Designing an antibody Fv against an Actinomycetes cupin barrel protein

The site on this target, a Cupin 2 conserved barrel domain-containing protein from an Actinomycetes bacterium, is made largely of β-strands, with loops at its margins. It mixes small, polar, aliphatic and acidic residues, so a binder has to cover the nonpolar parts while replacing the hydrogen bonds that the rest make with water. Everything said here about structures and binding comes from computational prediction, not from measurement.

Target sequence: MSISHVKPENIELIREDSNNLSFRQLANFNSHGADVSLTWVEINGAHRSLVTNKSTRVYYLLEGSFVFNIFPEDEILASAGDIVVIPRSQEYSFLGSGKYLVINGPAFQEGDDIYQP

Starting Fv: VH: DVQLQESGPSLVKPSQTLSLTCSVTGDSASFNFGSWIRKFPGNRLEYMGYVTGSRFNNYNPSLKSRISITRDTSKNQYYLDLNSVTTEDTATYYCANAIEIYWGQGTLVTVSA VL: DIVLTQSPATLSVTPGNSVSLSCRASQSIDNMLHWYQQKSHESPRLLIKYARRKASGIPSRFRGRGRGTRFRLSINSVETEDFGMYFCQQLLSLPSTFGGGTKLEIK

Computed backbone of the complex, before any changes:
Amino acid sequence: MSISHVKPENIELIREDSNNLSFRQLANFNSHGADVSLTWVEINGAHRSLVTNKSTRVYYLLEGSFVFNIFPEDEILASAGDIVVIPRSQEYSFLGSGKYLVINGPAFQEGDDIYQP
Amino acid sequence: DVQLQESGPSLVKPSQTLSLTCSVTGDSASFNFGSWIRKFPGNRLEYMGYVTGSRFNNYNPSLKSRISITRDTSKNQYYLDLNSVTTEDTATYYCANAIEIYWGQGTLVTVSA
Amino acid sequence: DIVLTQSPATLSVTPGNSVSLSCRASQSIDNMLHWYQQKSHESPRLLIKYARRKASGIPSRFRGRGRGTRFRLSINSVETEDFGMYFCQQLLSLPSTFGGGTKLEIK
């Protein structure tokens, strides 16, 4: 991978209605390799409960308010400027109105998010 | 701990605007969803909407464009404005935050001529 | 619209007995459901968060279970202070919605 300059306005905005969000994959596995991915997200509602198998997930909150439900008994009230780090194998969900960056190390790949039936 | 207190009129005439204030105090007052919920006679609860910061809010579609929920973070206050009220808006109004972990005591608002 | 249907509408019980209250969602809401108690002339009190997690200070006789579309609130050995209204709330779609409630009353 070589040095690149990514301009978010040139990246497709994709809707994911099942989790009440839209996102832009600013750096992903296909464009920047396996080490890290960076996704910009706007959400208004709940993100379903999930576990991630393969990556540590970092949420950097850009705007708004968020409540993270950390299974089994933790809850994090977070707002713009905060960072929430979710390790592998941690079940969580969250409810938010705002915008964030999510960073995966290693990079997100399809199938990394495991949803509960 | 977090405390919420509703304030505003207890009687409003039809066609007027119902305006309520929620004052929030406590350790986590600055970083919460600010929501309004009402209970009608007969114990039916209706979620009216919420505000999170100045740019994000969401309203119950049944209230259409009659509702506005705003906040003033410097005062730790949230506001409800409900326009063009009718007698069917008679209810006990609650403010709540942190995804309804904390509730105010509620204030009965009667809409009548 | 996500509709929550609570049953029964009224449940009569002798103190000391156990009960179970039902909430059904019109579509899957994952675990995004809260339970509330409301006594006469009081604000709603949060009992259970996210279907199964007891809120702070809630007695161990209260237990939530369920995921998807079917949820239950159990009260083991009902005490006289437990009588009142019980509501469920879905949190998957915002703004959220509430069920119609179950009245728990003395038999």

H: and L: mark the binder's heavy and light chains, and residues without a prefix belong to the target. Numbering is sequential along each chain and follows no antibody scheme. Each design is built on and compared with the template, the best Fv up to that point.

The first design is H:Phe33Tyr/H:Tyr50Pro/L:Leu91Asp/L:Leu94Asp. In CDR-H1, H:Phe33 lies across Ser65, Val67, Leu95, Gly96 and Ser97, while H:Tyr50 in CDR-H2 hydrogen-bonds to Asn44 and Ser97. In CDR-L3, L:Leu91 grazes Ala46 and Leu95, and L:Leu94 rests on Gly45 and Leu95. The prediction: a far worse binder. No reliable binding geometry emerges. Placing carboxylates near Leu95 and losing the tyrosine's hydrogen bonds could both be costly, but the mutations cannot be judged separately.

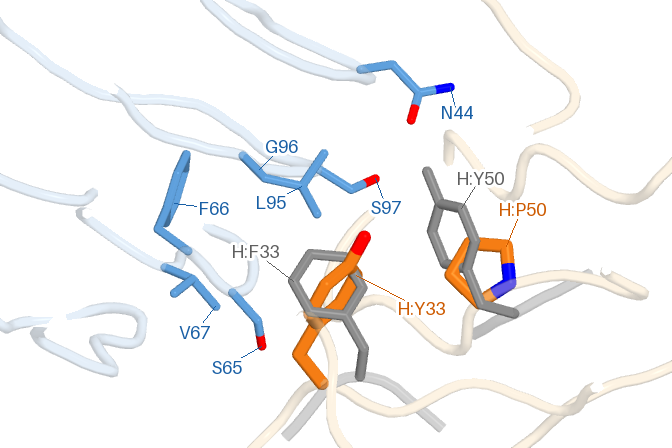
H:Phe33Tyr and H:Tyr50Pro near Asn44, Val67, Leu95 and Ser97, with old side chains gray, new ones orange and target residues blue. Dashes in these pictures mark polar contacts in a single prediction; the description keeps to bonds found in a majority of the models.

L:Tyr50Thr shortens a CDR-L2 residue whose ring leans against Asn69. The variant's predicted interaction loses strength against the template. Its position on the target becomes uncertain, perhaps because threonine cannot reach the surface that the ring covers.

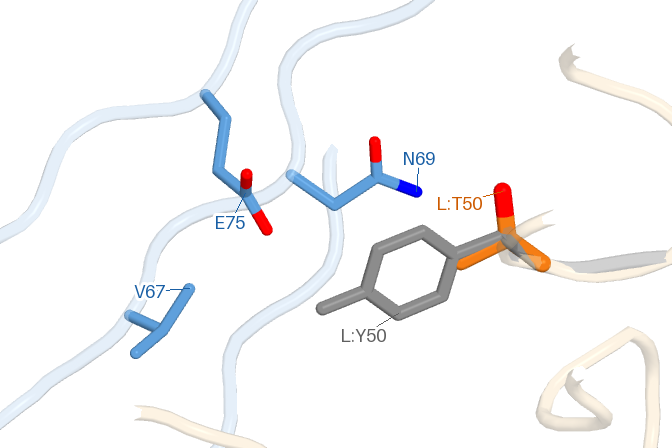
L:Tyr50Thr, laid onto the template's pose, with Val67, Asn69 and Glu75.

H:Asn58Thr alters a CDR-H2 residue in only faint contact with Asn44. Introduced into the template, it produces essentially no net change in predicted binding. The threonine hydrogen-bonds to Asn44, but such a bond may simply replace one to water. The mutation is not kept.

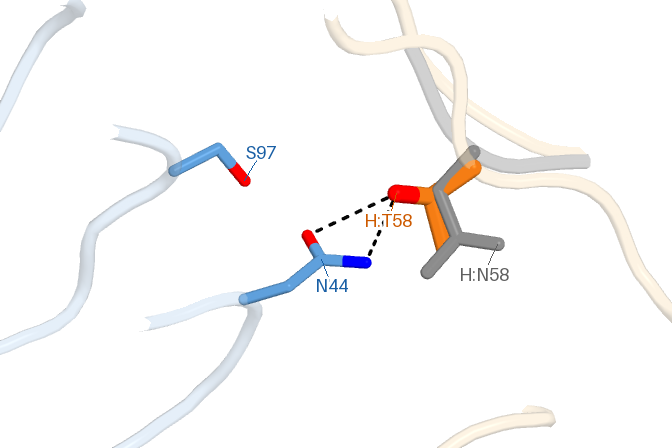
H:Asn58Thr with Asn44 and Ser97.

H:Phe33Asn puts a small amide in place of the ring spanning Ser65, Val67 and Leu95 through Ser97. Carrying it, the binder is expected to attach much less firmly, and it finds no well-defined placement. A broad nonpolar face probably suits this patch, where asparagine would cover less and be costly to bury.

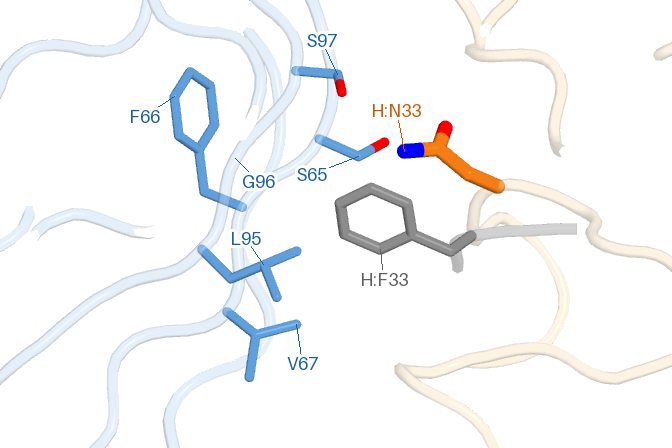
H:Phe33Asn, laid onto the template's pose, with Ser65, Val67, Leu95 and Ser97.

Next comes H:Phe56Met/L:Asp30Pro/L:Arg53Ser/L:Leu91Ala. H:Phe56 in CDR-H2 contacts Glu63, Gly64 and Ser97 through Lys99, and L:Asp30 in CDR-L1 hydrogen-bonds to Ser49. L:Arg53 in CDR-L2 lies along Glu73 and bonds to Asn69 and the backbone of Pro72 and Asp74, while L:Leu91 is at the fringe of contact. In the prediction, this mutant looks like a long step backward. It cannot be placed with confidence. Proline and serine are unlikely to reproduce the old hydrogen bonds, though no single mutation can be blamed.

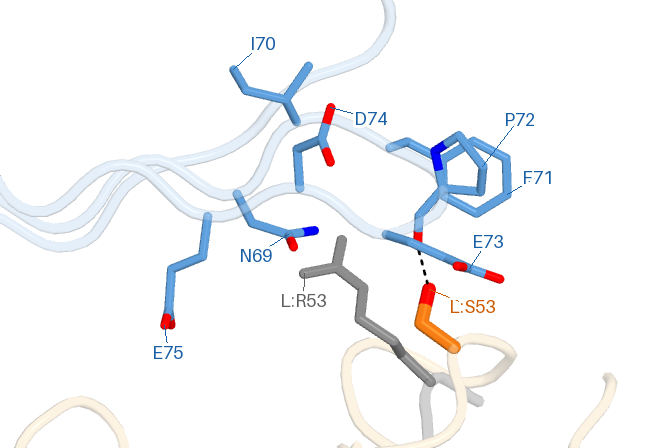
L:Arg53Ser beside the target segment from Asn69 to Glu75.

L:Tyr50Gly removes the side chain that meets Asn69 altogether. It weakens predicted binding and leaves the arrangement of the complex in doubt. Since threonine also falls short here, the likely common cause is loss of the ring's reach and surface.

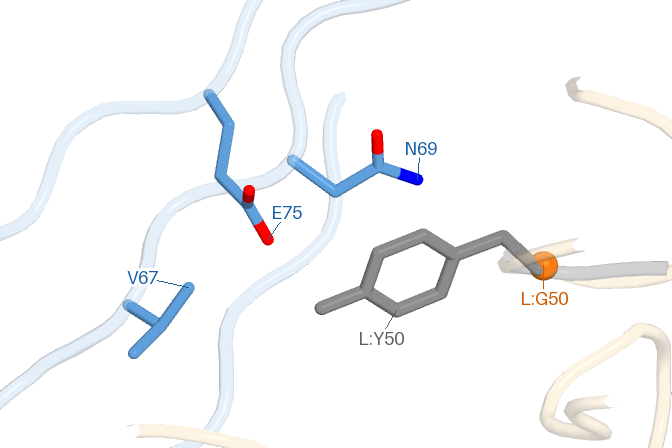
L:Tyr50Gly, laid onto the template's pose, with Val67, Asn69 and Glu75.

H:Phe56Arg exchanges the ring lying on Glu63, Gly64, Ser97, Gly98 and Lys99 for a long cation. The prediction: a better binder. The arginine forms salt bridges with Glu42 and Glu63, hydrogen-bonds to Ser97 and keeps contact with Gly98. Pairing with carboxylates that a phenyl ring cannot satisfy probably explains the gain. Elsewhere, the framework residue L:Arg67 trades its salt bridge with Glu91 for bonds to the backbone of Gln116 and Pro117. This design becomes the template.

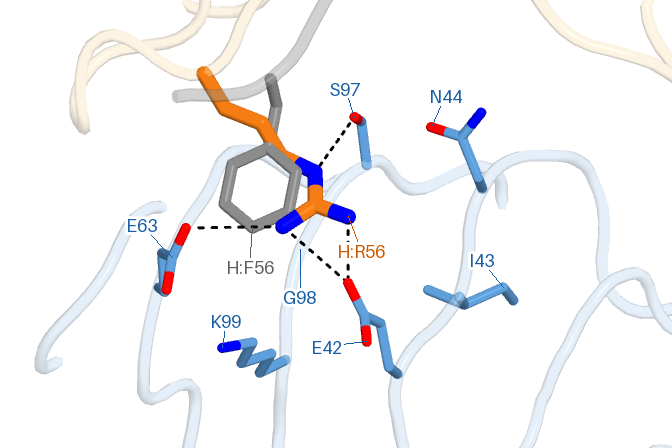
H:Phe56Arg with Glu42, Glu63, Ser97, Gly98 and Lys99.

H:Phe33Tyr/H:Thr52Ser/H:Gly53Thr/L:Tyr50Arg changes both chains. H:Phe33 covers its strand patch, now including Phe66, and L:Tyr50 meets Asn69. In CDR-H2, H:Thr52 touches Gly64 and Ser65, and the backbone of H:Gly53 bonds to Ser65. The modelled interaction loses a great deal of strength against the template, and no dependable complex is obtained. An added hydroxyl at H:33 or a branched side chain at H:53 might crowd the region around Ser65, and the ring at L:50 is gone too, but these effects are not separable.

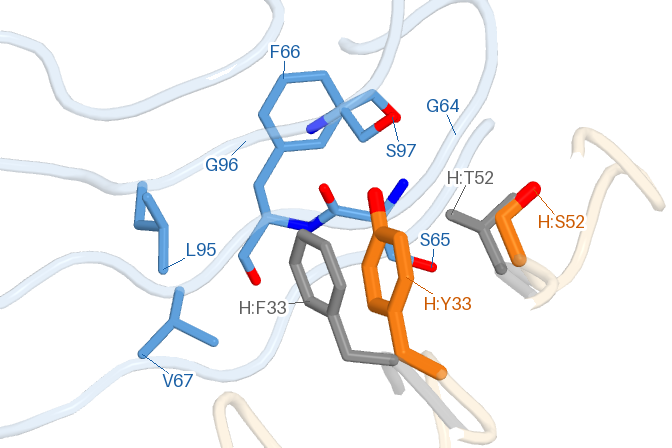
H:Phe33Tyr and H:Thr52Ser, laid onto the template's pose, with Gly64 through Val67 and Leu95 through Ser97.

H:Phe33Ile/H:Asn58Thr/L:Asp30Arg/L:Tyr50Asn replaces the rings over Val67 and Asn69, the asparagine near Asn44 and the aspartate bonded to the Ser49 backbone. Introduced into the template, the set produces a large loss in predicted binding, with the docking left unresolved. H:Asn58Thr was neutral alone on the starting Fv, so suspicion falls on the others, particularly at the two aromatic positions already found sensitive.

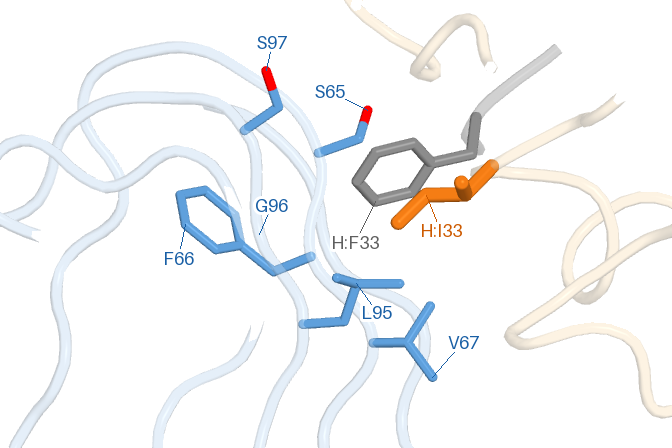
H:Phe33Ile with Ser65 through Val67 and Leu95 through Ser97.

H:Tyr50His puts a smaller ring where tyrosine hydrogen-bonds to Asn44 and Ser97. Carrying it, the binder is predicted to attach less firmly. Histidine keeps the bond and contact with Ser97 but lets go of Asn44, which H:Asn58 picks up. Contacts from H:Arg56 and L:Arg67 also thin out, suggesting that tyrosine's length helps seat the wider interface.

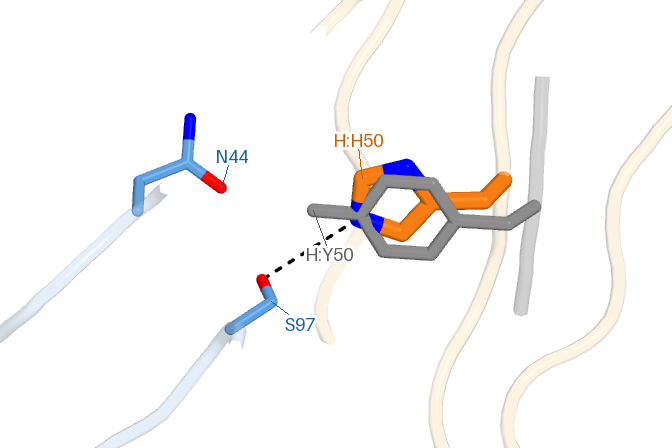
H:Tyr50His with Asn44 and Ser97.

L:Leu94Thr trims the leucine that now rests on Asn44, Gly45 and Leu95. This mutant looks like a step backward in predicted binding. Threonine only brushes Asn20 and Asn44, and H:Tyr50 and H:Thr52 lose contacts as well. Some light-chain interactions return, but they apparently do not make up for the lost nonpolar cover.

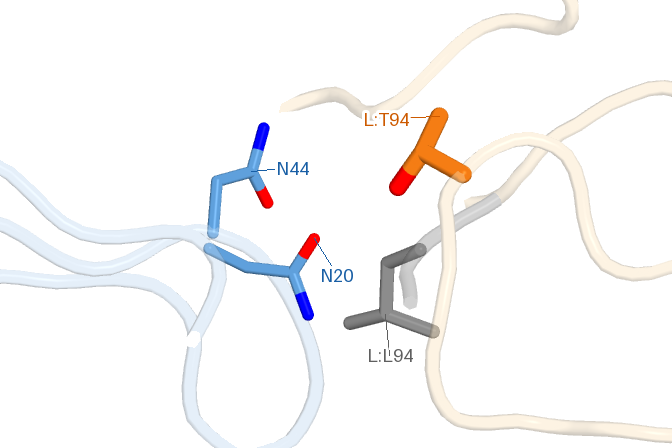
L:Leu94Thr with Asn20 and Asn44, the old binder laid onto the new pose.

L:Leu92Phe enlarges a CDR-L3 residue that hydrogen-bonds through its backbone to Asn20 and Ala46. It greatly improves predicted binding. The backbone bonds survive, and the ring settles against Asn20, Ala46 and Arg48, probably filling space that leucine leaves open. L:Asp30 also regains a bond to Ser49, and L:Tyr50 reaches Glu75. This design is the new template.

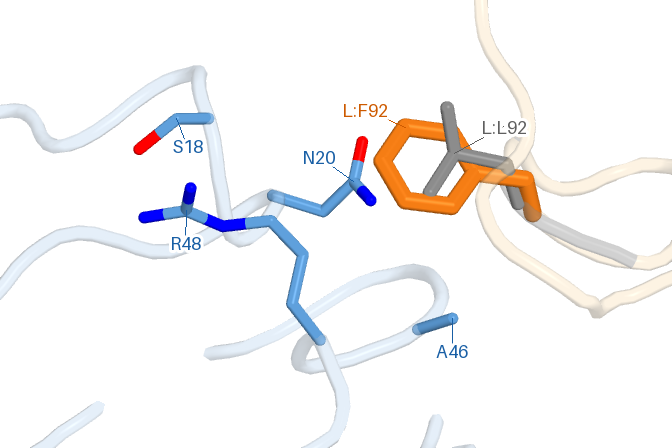
L:Leu92Phe with Ser18, Asn20, Ala46 and Arg48.

In H:Asn32Phe/L:Arg53Met/L:Leu91Ile/L:Phe92Asp, the residues replaced are a CDR-H1 asparagine just reaching Ser65, the arginine bonded to Asn69 and the Pro72 backbone, a leucine against Leu95 and the newly added ring. The prediction: a far worse binder. There is no trustworthy pose to inspect. Giving up the ring is a plausible cause, as is methionine's inability to make arginine's hydrogen bonds, but neither is tested alone here.

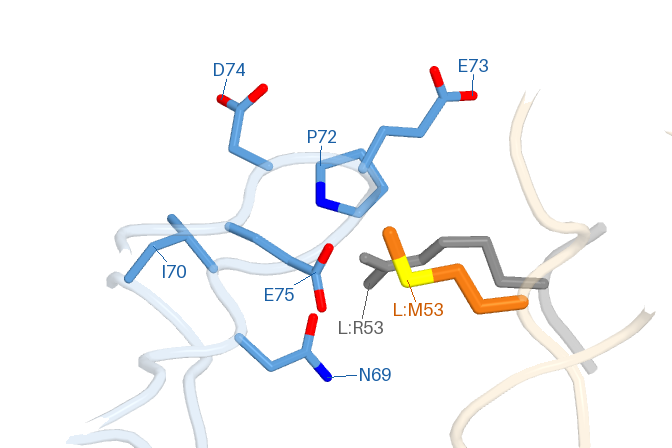
L:Arg53Met, laid onto the template's pose, with Asn69 and Pro72 through Glu75.

Another design combines H:Ser54Asp/H:Glu100Gln/L:Asn31His/L:Met32Phe. H:Ser54 in CDR-H2 touches Glu63 and bonds to the Gly64 backbone, while H:Glu100 in CDR-H3 has no lasting contact. In CDR-L1, L:Asn31 skims Ser49 and Asn69, and L:Met32 lies on Ala46 and Leu95. The predicted interaction gains strength over the template. L:His31 meets Phe71 and hydrogen-bonds to Ser93, and L:Phe32 spreads over Ala46, Ser93, Phe94 and Leu95. H:Asp54 keeps the Gly64 bond, H:Gln100 stays out of contact, and H:Tyr50 loses its bond to Asn44. Fuller coverage by CDR-L1 is a reasonable explanation, but the credit belongs to the set, and all four mutations enter the template.

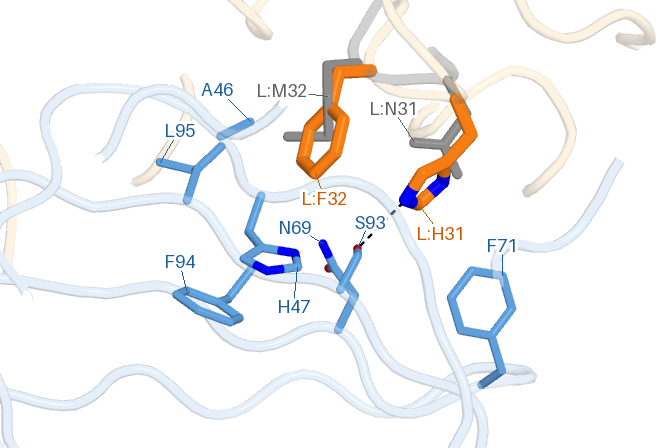
L:Met32Phe and L:Asn31His with Ala46, Phe71, Ser93, Phe94 and Leu95.

H:Asn57Thr changes a CDR-H2 residue with no persistent target contact. Introduced into the template, it produces no appreciable change in predicted binding. Threonine also stays clear of the target. H:Arg56 gains a bond to Ser97 while H:Asn32 and H:Gly53 lose backbone bonds to Ser65, shifts that may roughly cancel. The mutation is not kept.

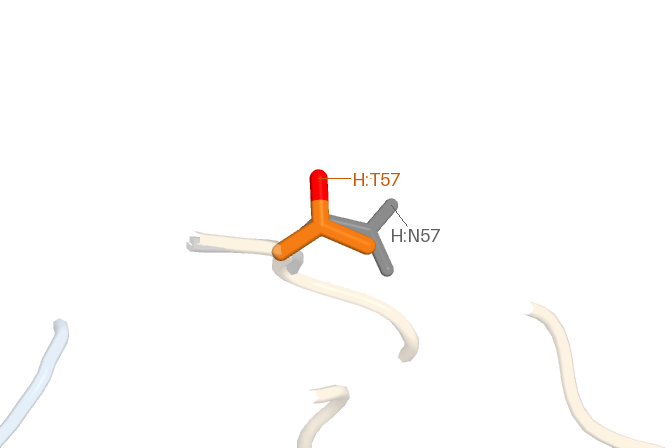
H:Asn57Thr, with no target residue close enough to be drawn.

The best design overall carries H:Ser54Asp/H:Phe56Arg/H:Glu100Gln/L:Asn31His/L:Met32Phe/L:Leu92Phe. It is predicted to bind far better than the starting Fv, through a confidently modelled interface.

Final Fv: VH: DVQLQESGPSLVKPSQTLSLTCSVTGDSASFNFGSWIRKFPGNRLEYMGYVTGDRRNNYNPSLKSRISITRDTSKNQYYLDLNSVTTEDTATYYCANAIQIYWGQGTLVTVSA VL: DIVLTQSPATLSVTPGNSVSLSCRASQSIDHFLHWYQQKSHESPRLLIKYARRKASGIPSRFRGRGRGTRFRLSINSVETEDFGMYFCQQLFSLPSTFGGGTKLEIK

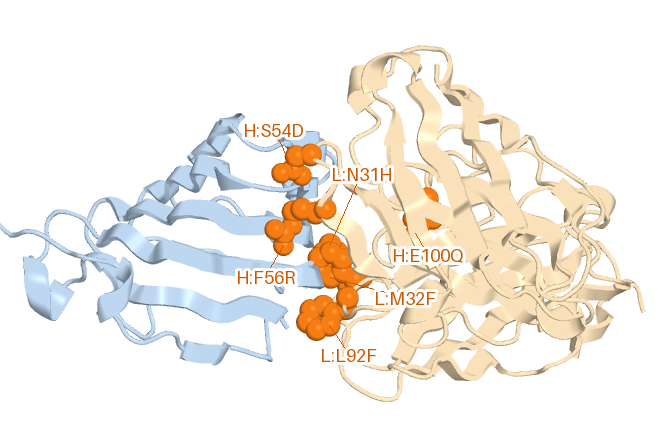
The final complex, with the target pale blue, the binder pale orange and side chains that differ from the start as orange spheres.

The predictions favor broad nonpolar side chains over the target's strands: phenylalanine at H:33 near Ser65, Leu95 and Gly96, phenylalanine at L:92 against Ala46 and Arg48, and leucine at L:94 near Asn44. They favor tyrosine at H:50 by Ser97 and at L:50 by Asn69, and arginine at H:56 to pair with Glu42 and Glu63. Histidine at L:31 and phenylalanine at L:32 appear to suit the area around Ser93, though they are supported only as part of a set. L:Asp30 and L:Arg53 supply hydrogen bonds to the target's loops, but neither is tested alone.

The predictions disfavor smaller or more polar replacements at H:33, H:50, L:50 and L:94, and every design that alters H:Phe33 is predicted to bind far worse. Threonine at H:57 or H:58 is tolerated but brings no predicted gain.